# Exploring a nanobody interface with YbgC

The target is the acyl-CoA thioester hydrolase YbgC from Pseudomonadota.

Target sequence: MSRSDYRFSFPLRVRYSEIDGQGVVFNAHYLTYYDTAITEYLRALGFSYQTMPEETGTDFHLVRSLVEYKAPIRFDDEIDCCCRTGRIGRSSIQFLLGVYPKGGETLLATGEIVWVNTDQTTRKTVPVPAGLVRRIEAFEQRALQDG

Starting nanobody, numbered sequentially along the chain: QVQLVESGGGLVQAGDSLRLSCAASGRTSNIVLLGWFRQALGKEREFVAVINTIPDRAYYTDSVKGRFTISRDNAKNTVYLQMNSLKPEDTAVYYCARSKKLSAVPSTWLRLMNYWGQGTQVTVSS

Co-folded model of the target and the binder:
């Protein structure tokens, strides 16, 4: 997986509060980076999941997080958290994350985040909104919902 | 693979209007950002007006909001910048640009641009 596989990036600068006793980003903060990147990815495609529950009666829930740590990230580093969609199921979206230095190609971390859409009242799984599927597939230039 | 050609620049008076055009040729199906940047003498190139093609949404730098309008004609593969109420501060070389990549932060869009036009001079005299 190379940086060229990602068409979307969220740039950020690492804060002192994110550093552990070893001088590198504490593992839990990667999940915050990933969640922020996914939020901005969807917003850039014209979708706000903040308003989705009120508009649709459905909401996404996180069901899987995976982080692989490849190289240390330190205070004040400028990094790009890149995001793409891997698969779209009936009710699920798999987001894939790659973390790179600003302007660089060295892989610093990878991620997988899976969301599942559910009805807020019944708590049963429901389809990913068709409008969202269309926007993601247009951006990724791939048919992603086939399983 | 994409060629961009600007036109419509020139010398105008403060308060005048000007319309820039940018015709594109080549493969454009993978473009997700397109628009205009400018560079004034002695300054860094800056974003002016850009369309994100997926939601088809326009973004403007603060200094041009309400005065400039970006639009496009997909059949002609052409992007326009309508510049109204021009000020001397708008004097710059204007570049059209397109990107296959997207970022959450407009300040990073400059470094994402894959294709650039040659630029067209806009000079606004007082």
């Amino acid at each position: 997986m190379s940086r060229s596989d990602y068409r979307f990036s969220f740039p950020l600068r690492v804060r002192y509060s994110e550093i552990d006793g070893q001088g590198v980003v504490f593992n839990a903060h990667y999940l915050t980076y990933y969640d922020t990147a996914i939020t901005e990815y969807l917003r850039a495609l014209g979708f706000s999941y903040q308003t989705m529950p009120e508009e649709t009666g459905t909401d996404f829930h996180l069901v899987r997080s995976l982080v692989e740590y490849k190289a240390p990230i330190r205070f004040d580093d400028e990094i790009d958290c890149c995001c793409r969609t891997g698969r779209i199921g009936r009710s699920s979206i798999q987001f894939l994350l790659g973390v790179y230095p600003k302007g660089g190609e060295t892989l610093l971390a990878t991620g997988e985040i899976v969301w599942v859409n559910t009805d807020q009242t019944t708590r049963k799984t429901v389809p990913v909104p068709a409008g969202l599927v269309r926007r993601i597939e247009a951006f990724e230039q791939r048919a992603l919902q086939d399983g | 693979q994409v060629q961009l050609v600007e036109s419509g620049g020139g010398l105008v008076q403060a308060g005048d209007s000007l319309r820039l055009s940018c015709a594109a040729s080549g493969r454009t199906s993978n473009i997700v950002l397109l628009g205009w940047f400018r560079q004034a003498l002695g300054k860094e190139r800056e974003f002016v007006a850009v369309i994100n093609t997926i939601p088809d949404r326009a973004y403007y730098t603060d200094s041009v909001k309400g005065r400039f309008t970006i639009s496009r004609d997909n059949a002609k593969n052409t992007v326009y910048l309508q510049m109204n109420s021009l000020k001397p501060e708008d004097t710059a070389v204007y570049y059209c640009a397109r990107s296959k990549k997207l970022s959450a932060v407009p300040s990073t869009w400059l470094r994402l641009m894959n294709y650039w036009g040659q630029g067209t001079q806009v000079t606004v005299s007082s």

All structures and binding effects here are computed, not measured.

## 1. N52Y

Is N52Y likely to harm binding?

Yes, it is predicted to be harmful. Asn52 in the binder's CDR2 hydrogen-bonds to the backbone of target Ala44, whereas tyrosine only rests against that residue. Binder Leu102 also loses Ala44, suggesting that the ring disturbs the nearby fit. The starting design remains the parent, the best design so far.

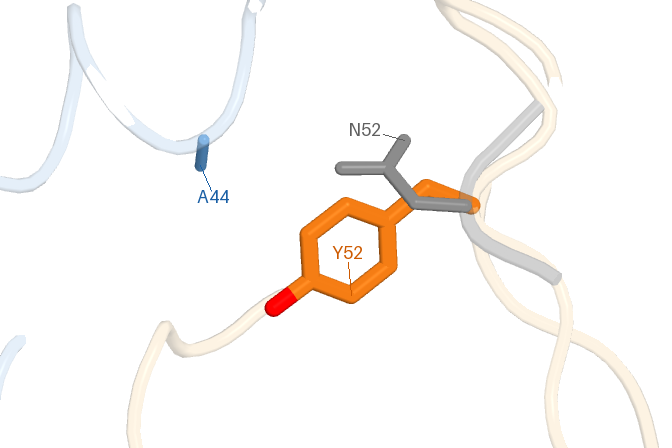
N52Y beside target Ala44, with the old side chain gray, the new one orange and target residues blue. These views use one predicted model apiece and draw its polar contacts as dashes; the text goes by what most predictions agree on, which may be fewer bonds.

## 2. P55H/K101R

Does binding get worse or better with P55H/K101R?

Better, most likely. In CDR2, Pro55 touches target Leu45 and Gly46, while histidine keeps only Gly46. In CDR3, Lys101 lies against target Arg7, which arginine only grazes. Binder Val105 gains target Phe10, but the contacts do not clearly explain the improvement, and neither replacement can be credited alone. Both enter the parent.

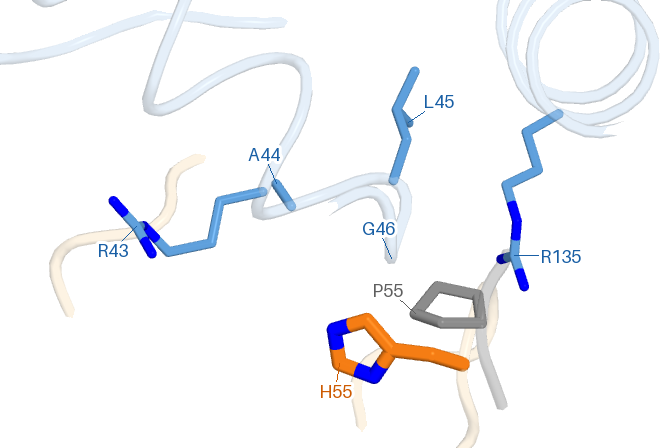
P55H near target Leu45 and Gly46.

## 3. V32W/L102S

How does V32W/L102S affect complex formation?

It is predicted to be strongly disfavoured. In the parent, CDR1's Val32 and CDR3's Leu102 both meet target Phe139, and Leu102 also touches target Phe8 and Ala44. The candidate has no reliable bound structure. Tryptophan may crowd this hydrophobic patch, or serine may leave it unfilled.

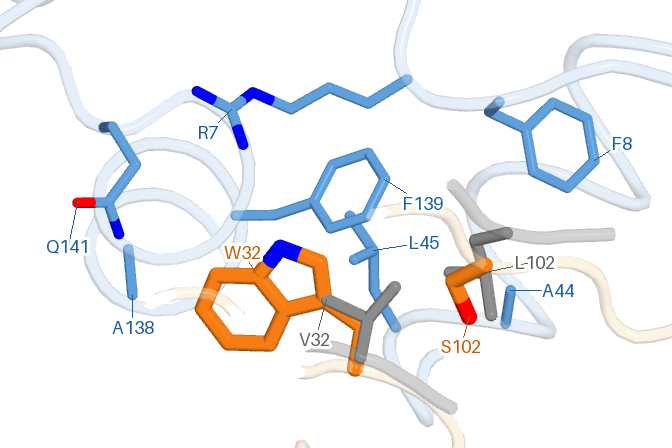
V32W/L102S with target Phe8, Ala44 and Phe139.

## 4. N52L

Is N52L an upgrade over the parent?

No, it is a predicted downgrade. Leucine is close to asparagine in size, but its side chain cannot hydrogen-bond and hardly reaches target Ala44. Binder His55 picks up a bond to the Ala44 backbone, apparently without making up the loss.

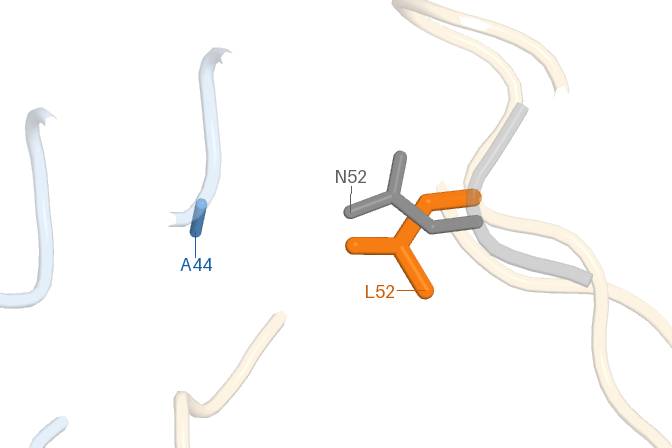
N52L beside target Ala44.

## 5. A104Y

Is this binder improved by A104Y?

It appears not; predicted binding worsens greatly. Ala104 in CDR3 lightly touches target Phe8 and Glu40, and tyrosine only brushes target Glu40 and Arg43. The ring adds bulk without a firm contact, so the site may suit only a small side chain.

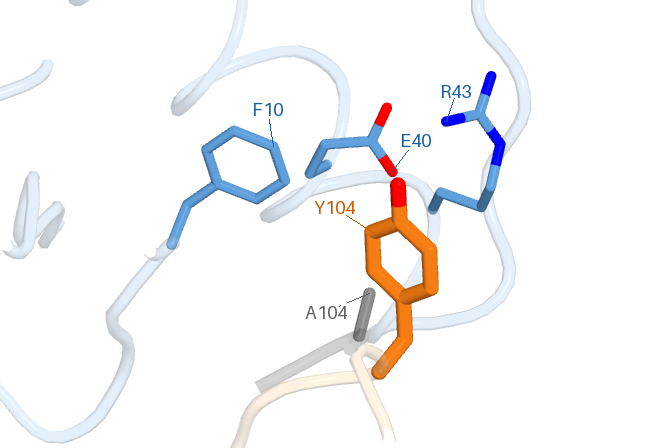
A104Y near target Phe10, Glu40 and Arg43.

## 6. H55K/L102Q

Is H55K/L102Q likely to harm binding?

Yes, probably severely. The parent's His55 touches target Gly46, and its Leu102 sits among target Phe8, Ala44 and Phe139. With lysine and glutamine, no dependable binding arrangement emerges. A polar amide in that hydrophobic patch is a plausible cause, though the lysine may contribute.

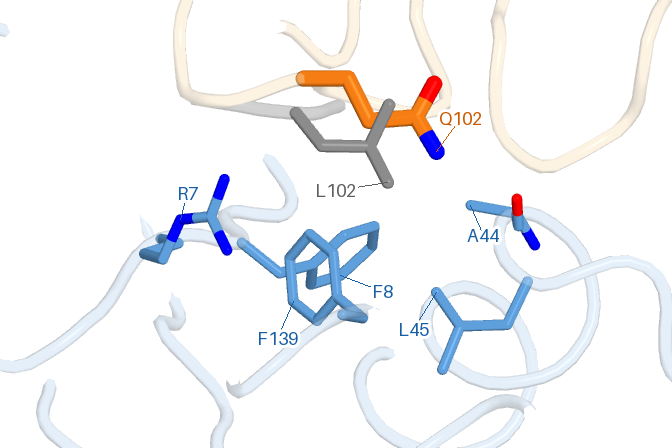
L102Q near target Phe8, Ala44 and Phe139, with the candidate laid onto the parent's pose.

## 7. N30Y

Does N30Y make binding worse or better?

Most likely neither. Asn30 in CDR1 bonds to target Arg7 through its backbone, which tyrosine does equally well. The ring adds a contact with target Gln141 for no evident benefit, and the parent keeps asparagine.

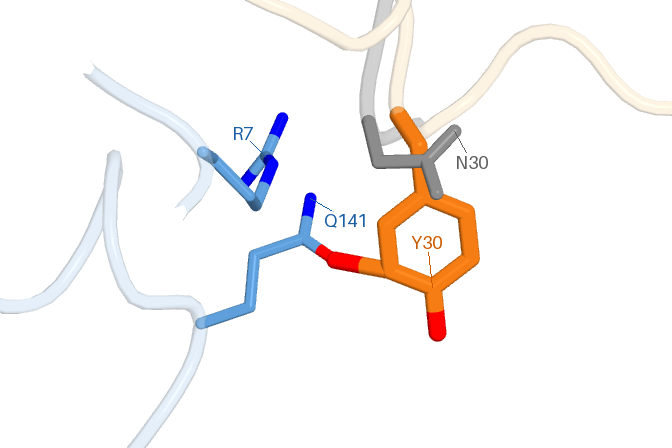
N30Y beside target Arg7 and Gln141.

## 8. N52D

What does N52D do to complex formation?

It is predicted to disfavour it. Aspartate has nearly the shape of the binder's Asn52 but makes no stable target contact. Asparagine probably donates its hydrogen bond to the carbonyl of target Ala44, which a carboxylate cannot do. Tyrosine and leucine lose that bond too, so it may explain all three results.

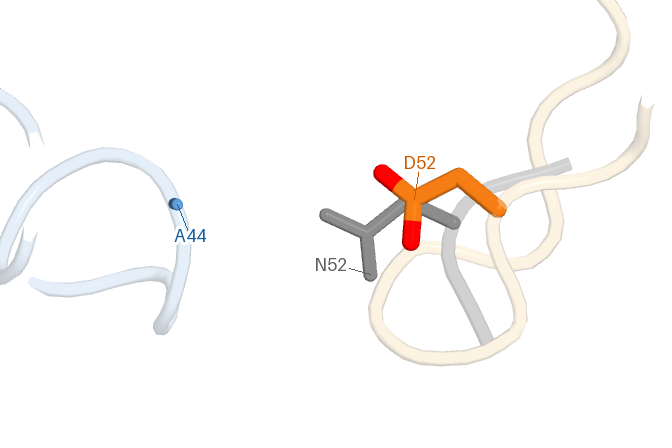
N52D beside target Ala44.

## 9. S29N

Is S29N an upgrade over the parent?

No, it is predicted to be a sideways move. Serine and asparagine at this CDR1 position both hydrogen-bond to target Gln141 through the binder's backbone, so the side chain seems to matter little. Ser29 stays.

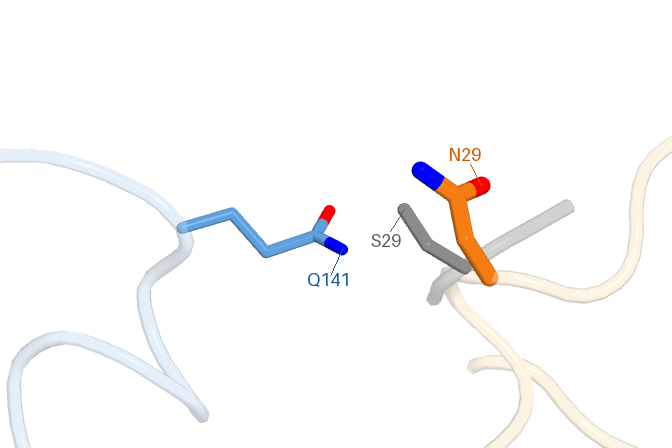
S29N beside target Gln141.

## 10. H55I

Does H55I improve this binder?

It appears so in the predictions. The binder's His55 touches target Gly46, whereas isoleucine settles against target Leu45 at the end of a helix. A branched hydrocarbon is a natural partner for leucine, which may explain the gain. Ile55 joins the parent.

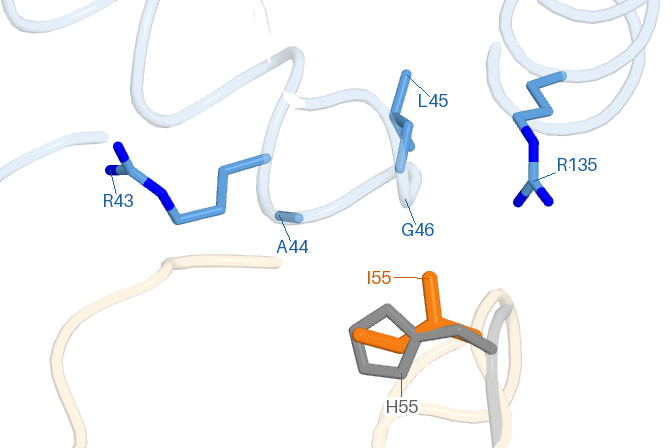
H55I near target Leu45 and Gly46.

## 11. K100R

Is K100R likely to be harmful to binding?

No, it is likely neutral. Lysine and arginine at this CDR3 position carry the same charge and make the same backbone hydrogen bond to target Arg7. The parent keeps Lys100.

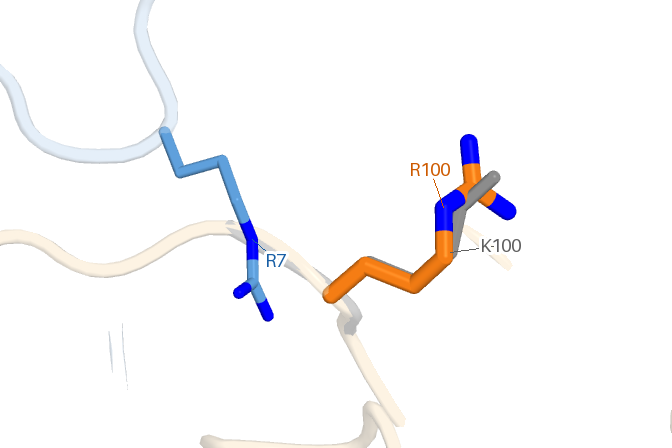
K100R beside target Arg7.

## 12. V32E/V105Y

Does binding get worse or better with V32E/V105Y?

Much worse, most likely. Glutamate keeps binder Val32's contact with target Phe139 and adds a salt bridge to target Arg7. Tyrosine, like Val105 in CDR3, lies against target Phe10 and Pro11. Binder Ser103 loses its bond to the backbone of target Ser9, while binder Ala104 gains one. These contacts do not explain so large a drop, and either replacement could be responsible.

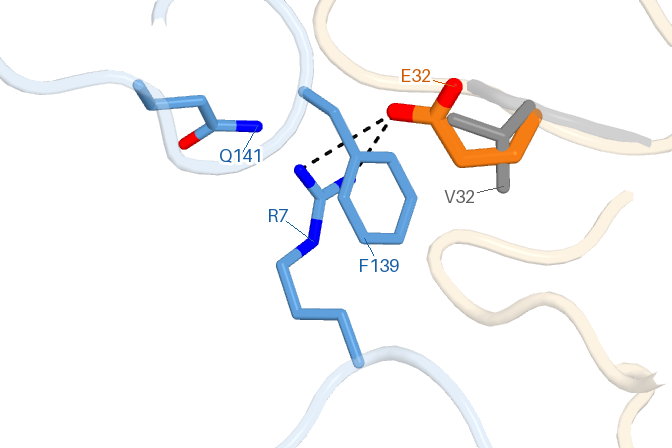
V32E near target Arg7 and Phe139.

## 13. L102Y/S103T

How does L102Y/S103T affect complex formation?

It is predicted to be heavily disfavoured. Tyrosine preserves binder Leu102's backbone bonds to target Arg7 and Ser9, but loses target Phe139. Threonine, like binder Ser103, bonds to the Ser9 backbone. Binder Arg101 also comes near the like-charged target Arg3. The lost hydrophobic contact is a suspect, although this pair cannot isolate it.

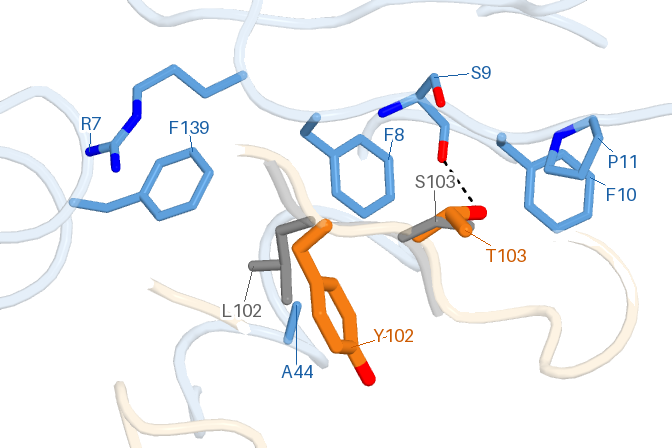
L102Y/S103T near target Arg7, Phe8, Ser9 and Phe139.

## 14. A104S

Is A104S an upgrade over the parent?

Yes, it is a predicted upgrade. The binder's Ala104 only skims target Phe8, Ser9 and Glu40, while serine sits against Glu40 and hydrogen-bonds to it. A small hydroxyl seems able to engage this carboxylate where bulky tyrosine cannot. Ser104 is carried forward.

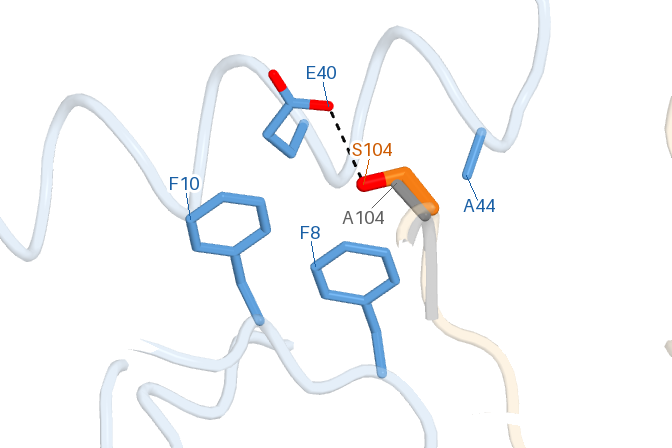
A104S near target Phe8, Phe10 and Glu40.

## 15. L102F

Is this binder improved by L102F?

It appears not; predicted binding falls sharply. Phenylalanine keeps binder Leu102's backbone bonds and its contacts with target Phe8 and Ala44 but, like tyrosine, loses target Phe139. This single replacement suggests that being hydrophobic is not enough, and that leucine's branched shape fits better than a flat ring.

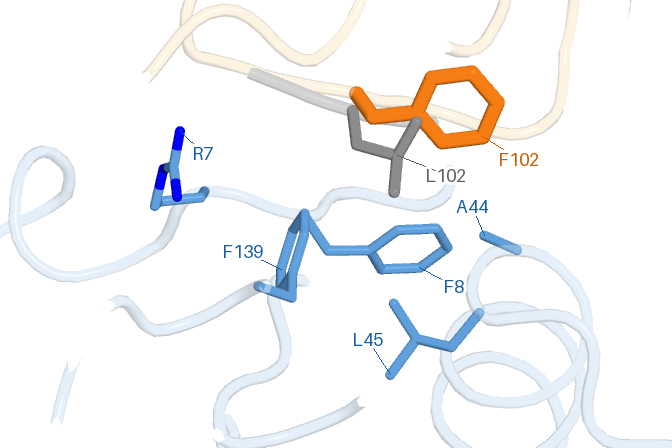
L102F among target Phe8, Ala44 and Phe139.

## 16. S29A

Is S29A likely to harm binding?

No, it is predicted to be neutral. The binder's Ser29 makes a backbone hydrogen bond to target Gln141, while alanine retains only a faint contact. That bond therefore seems dispensable. The parent is unchanged.

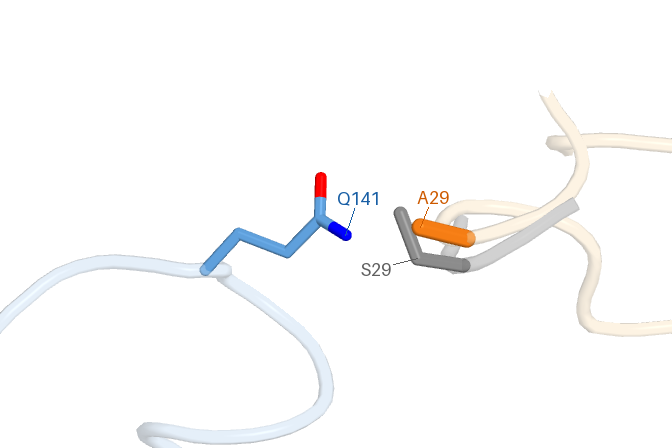
S29A beside target Gln141.

## The best design and what YbgC favors

Candidate 14 is the best overall, carrying P55I/K101R/A104S relative to the start. Its predicted binding is far better than the starting design's, and its interface is modelled with confidence.

Final sequence: QVQLVESGGGLVQAGDSLRLSCAASGRTSNIVLLGWFRQALGKEREFVAVINTIIDRAYYTDSVKGRFTISRDNAKNTVYLQMNSLKPEDTAVYYCARSKRLSSVPSTWLRLMNYWGQGTQVTVSS

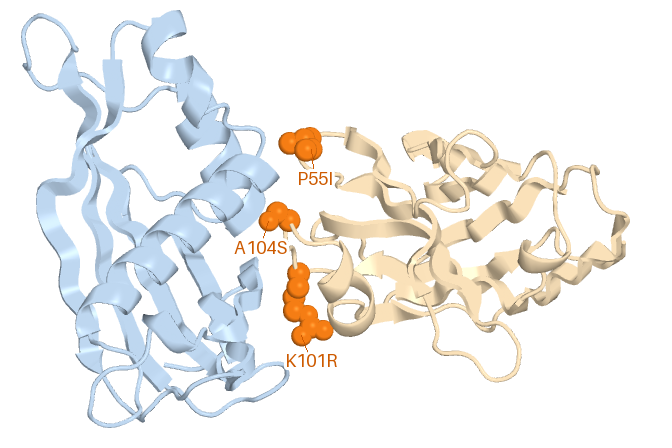
The final complex, with the target pale blue, the binder pale orange and side chains that differ from the start as orange spheres.

The predictions favor a CDR3 that pairs its backbone with target Arg7 and Ser9 and places Leu102 among target Phe8, Ala44 and Phe139. Every candidate replacing that leucine fares far worse, though only phenylalanine is tested alone. Binder position 104 suits a small hydrogen-bond donor facing target Glu40.

In CDR2, they favor Asn52 for the backbone of target Ala44 and an aliphatic residue at 55 against target Leu45. Binder Val32 and Val105 supply further hydrophobic contacts and are safest kept, though neither is varied alone. Binder Ile54, against target Leu45 and Phe139, and Arg111, salt-bridged to target Asp80, are untested. Binder positions 29, 30 and 100 make backbone contacts and tolerate the replacements tried.

The predictions argue against aromatic rings at binder positions 52, 102 and 104, against giving up the amide at 52 and, less certainly, against polar side chains at 102.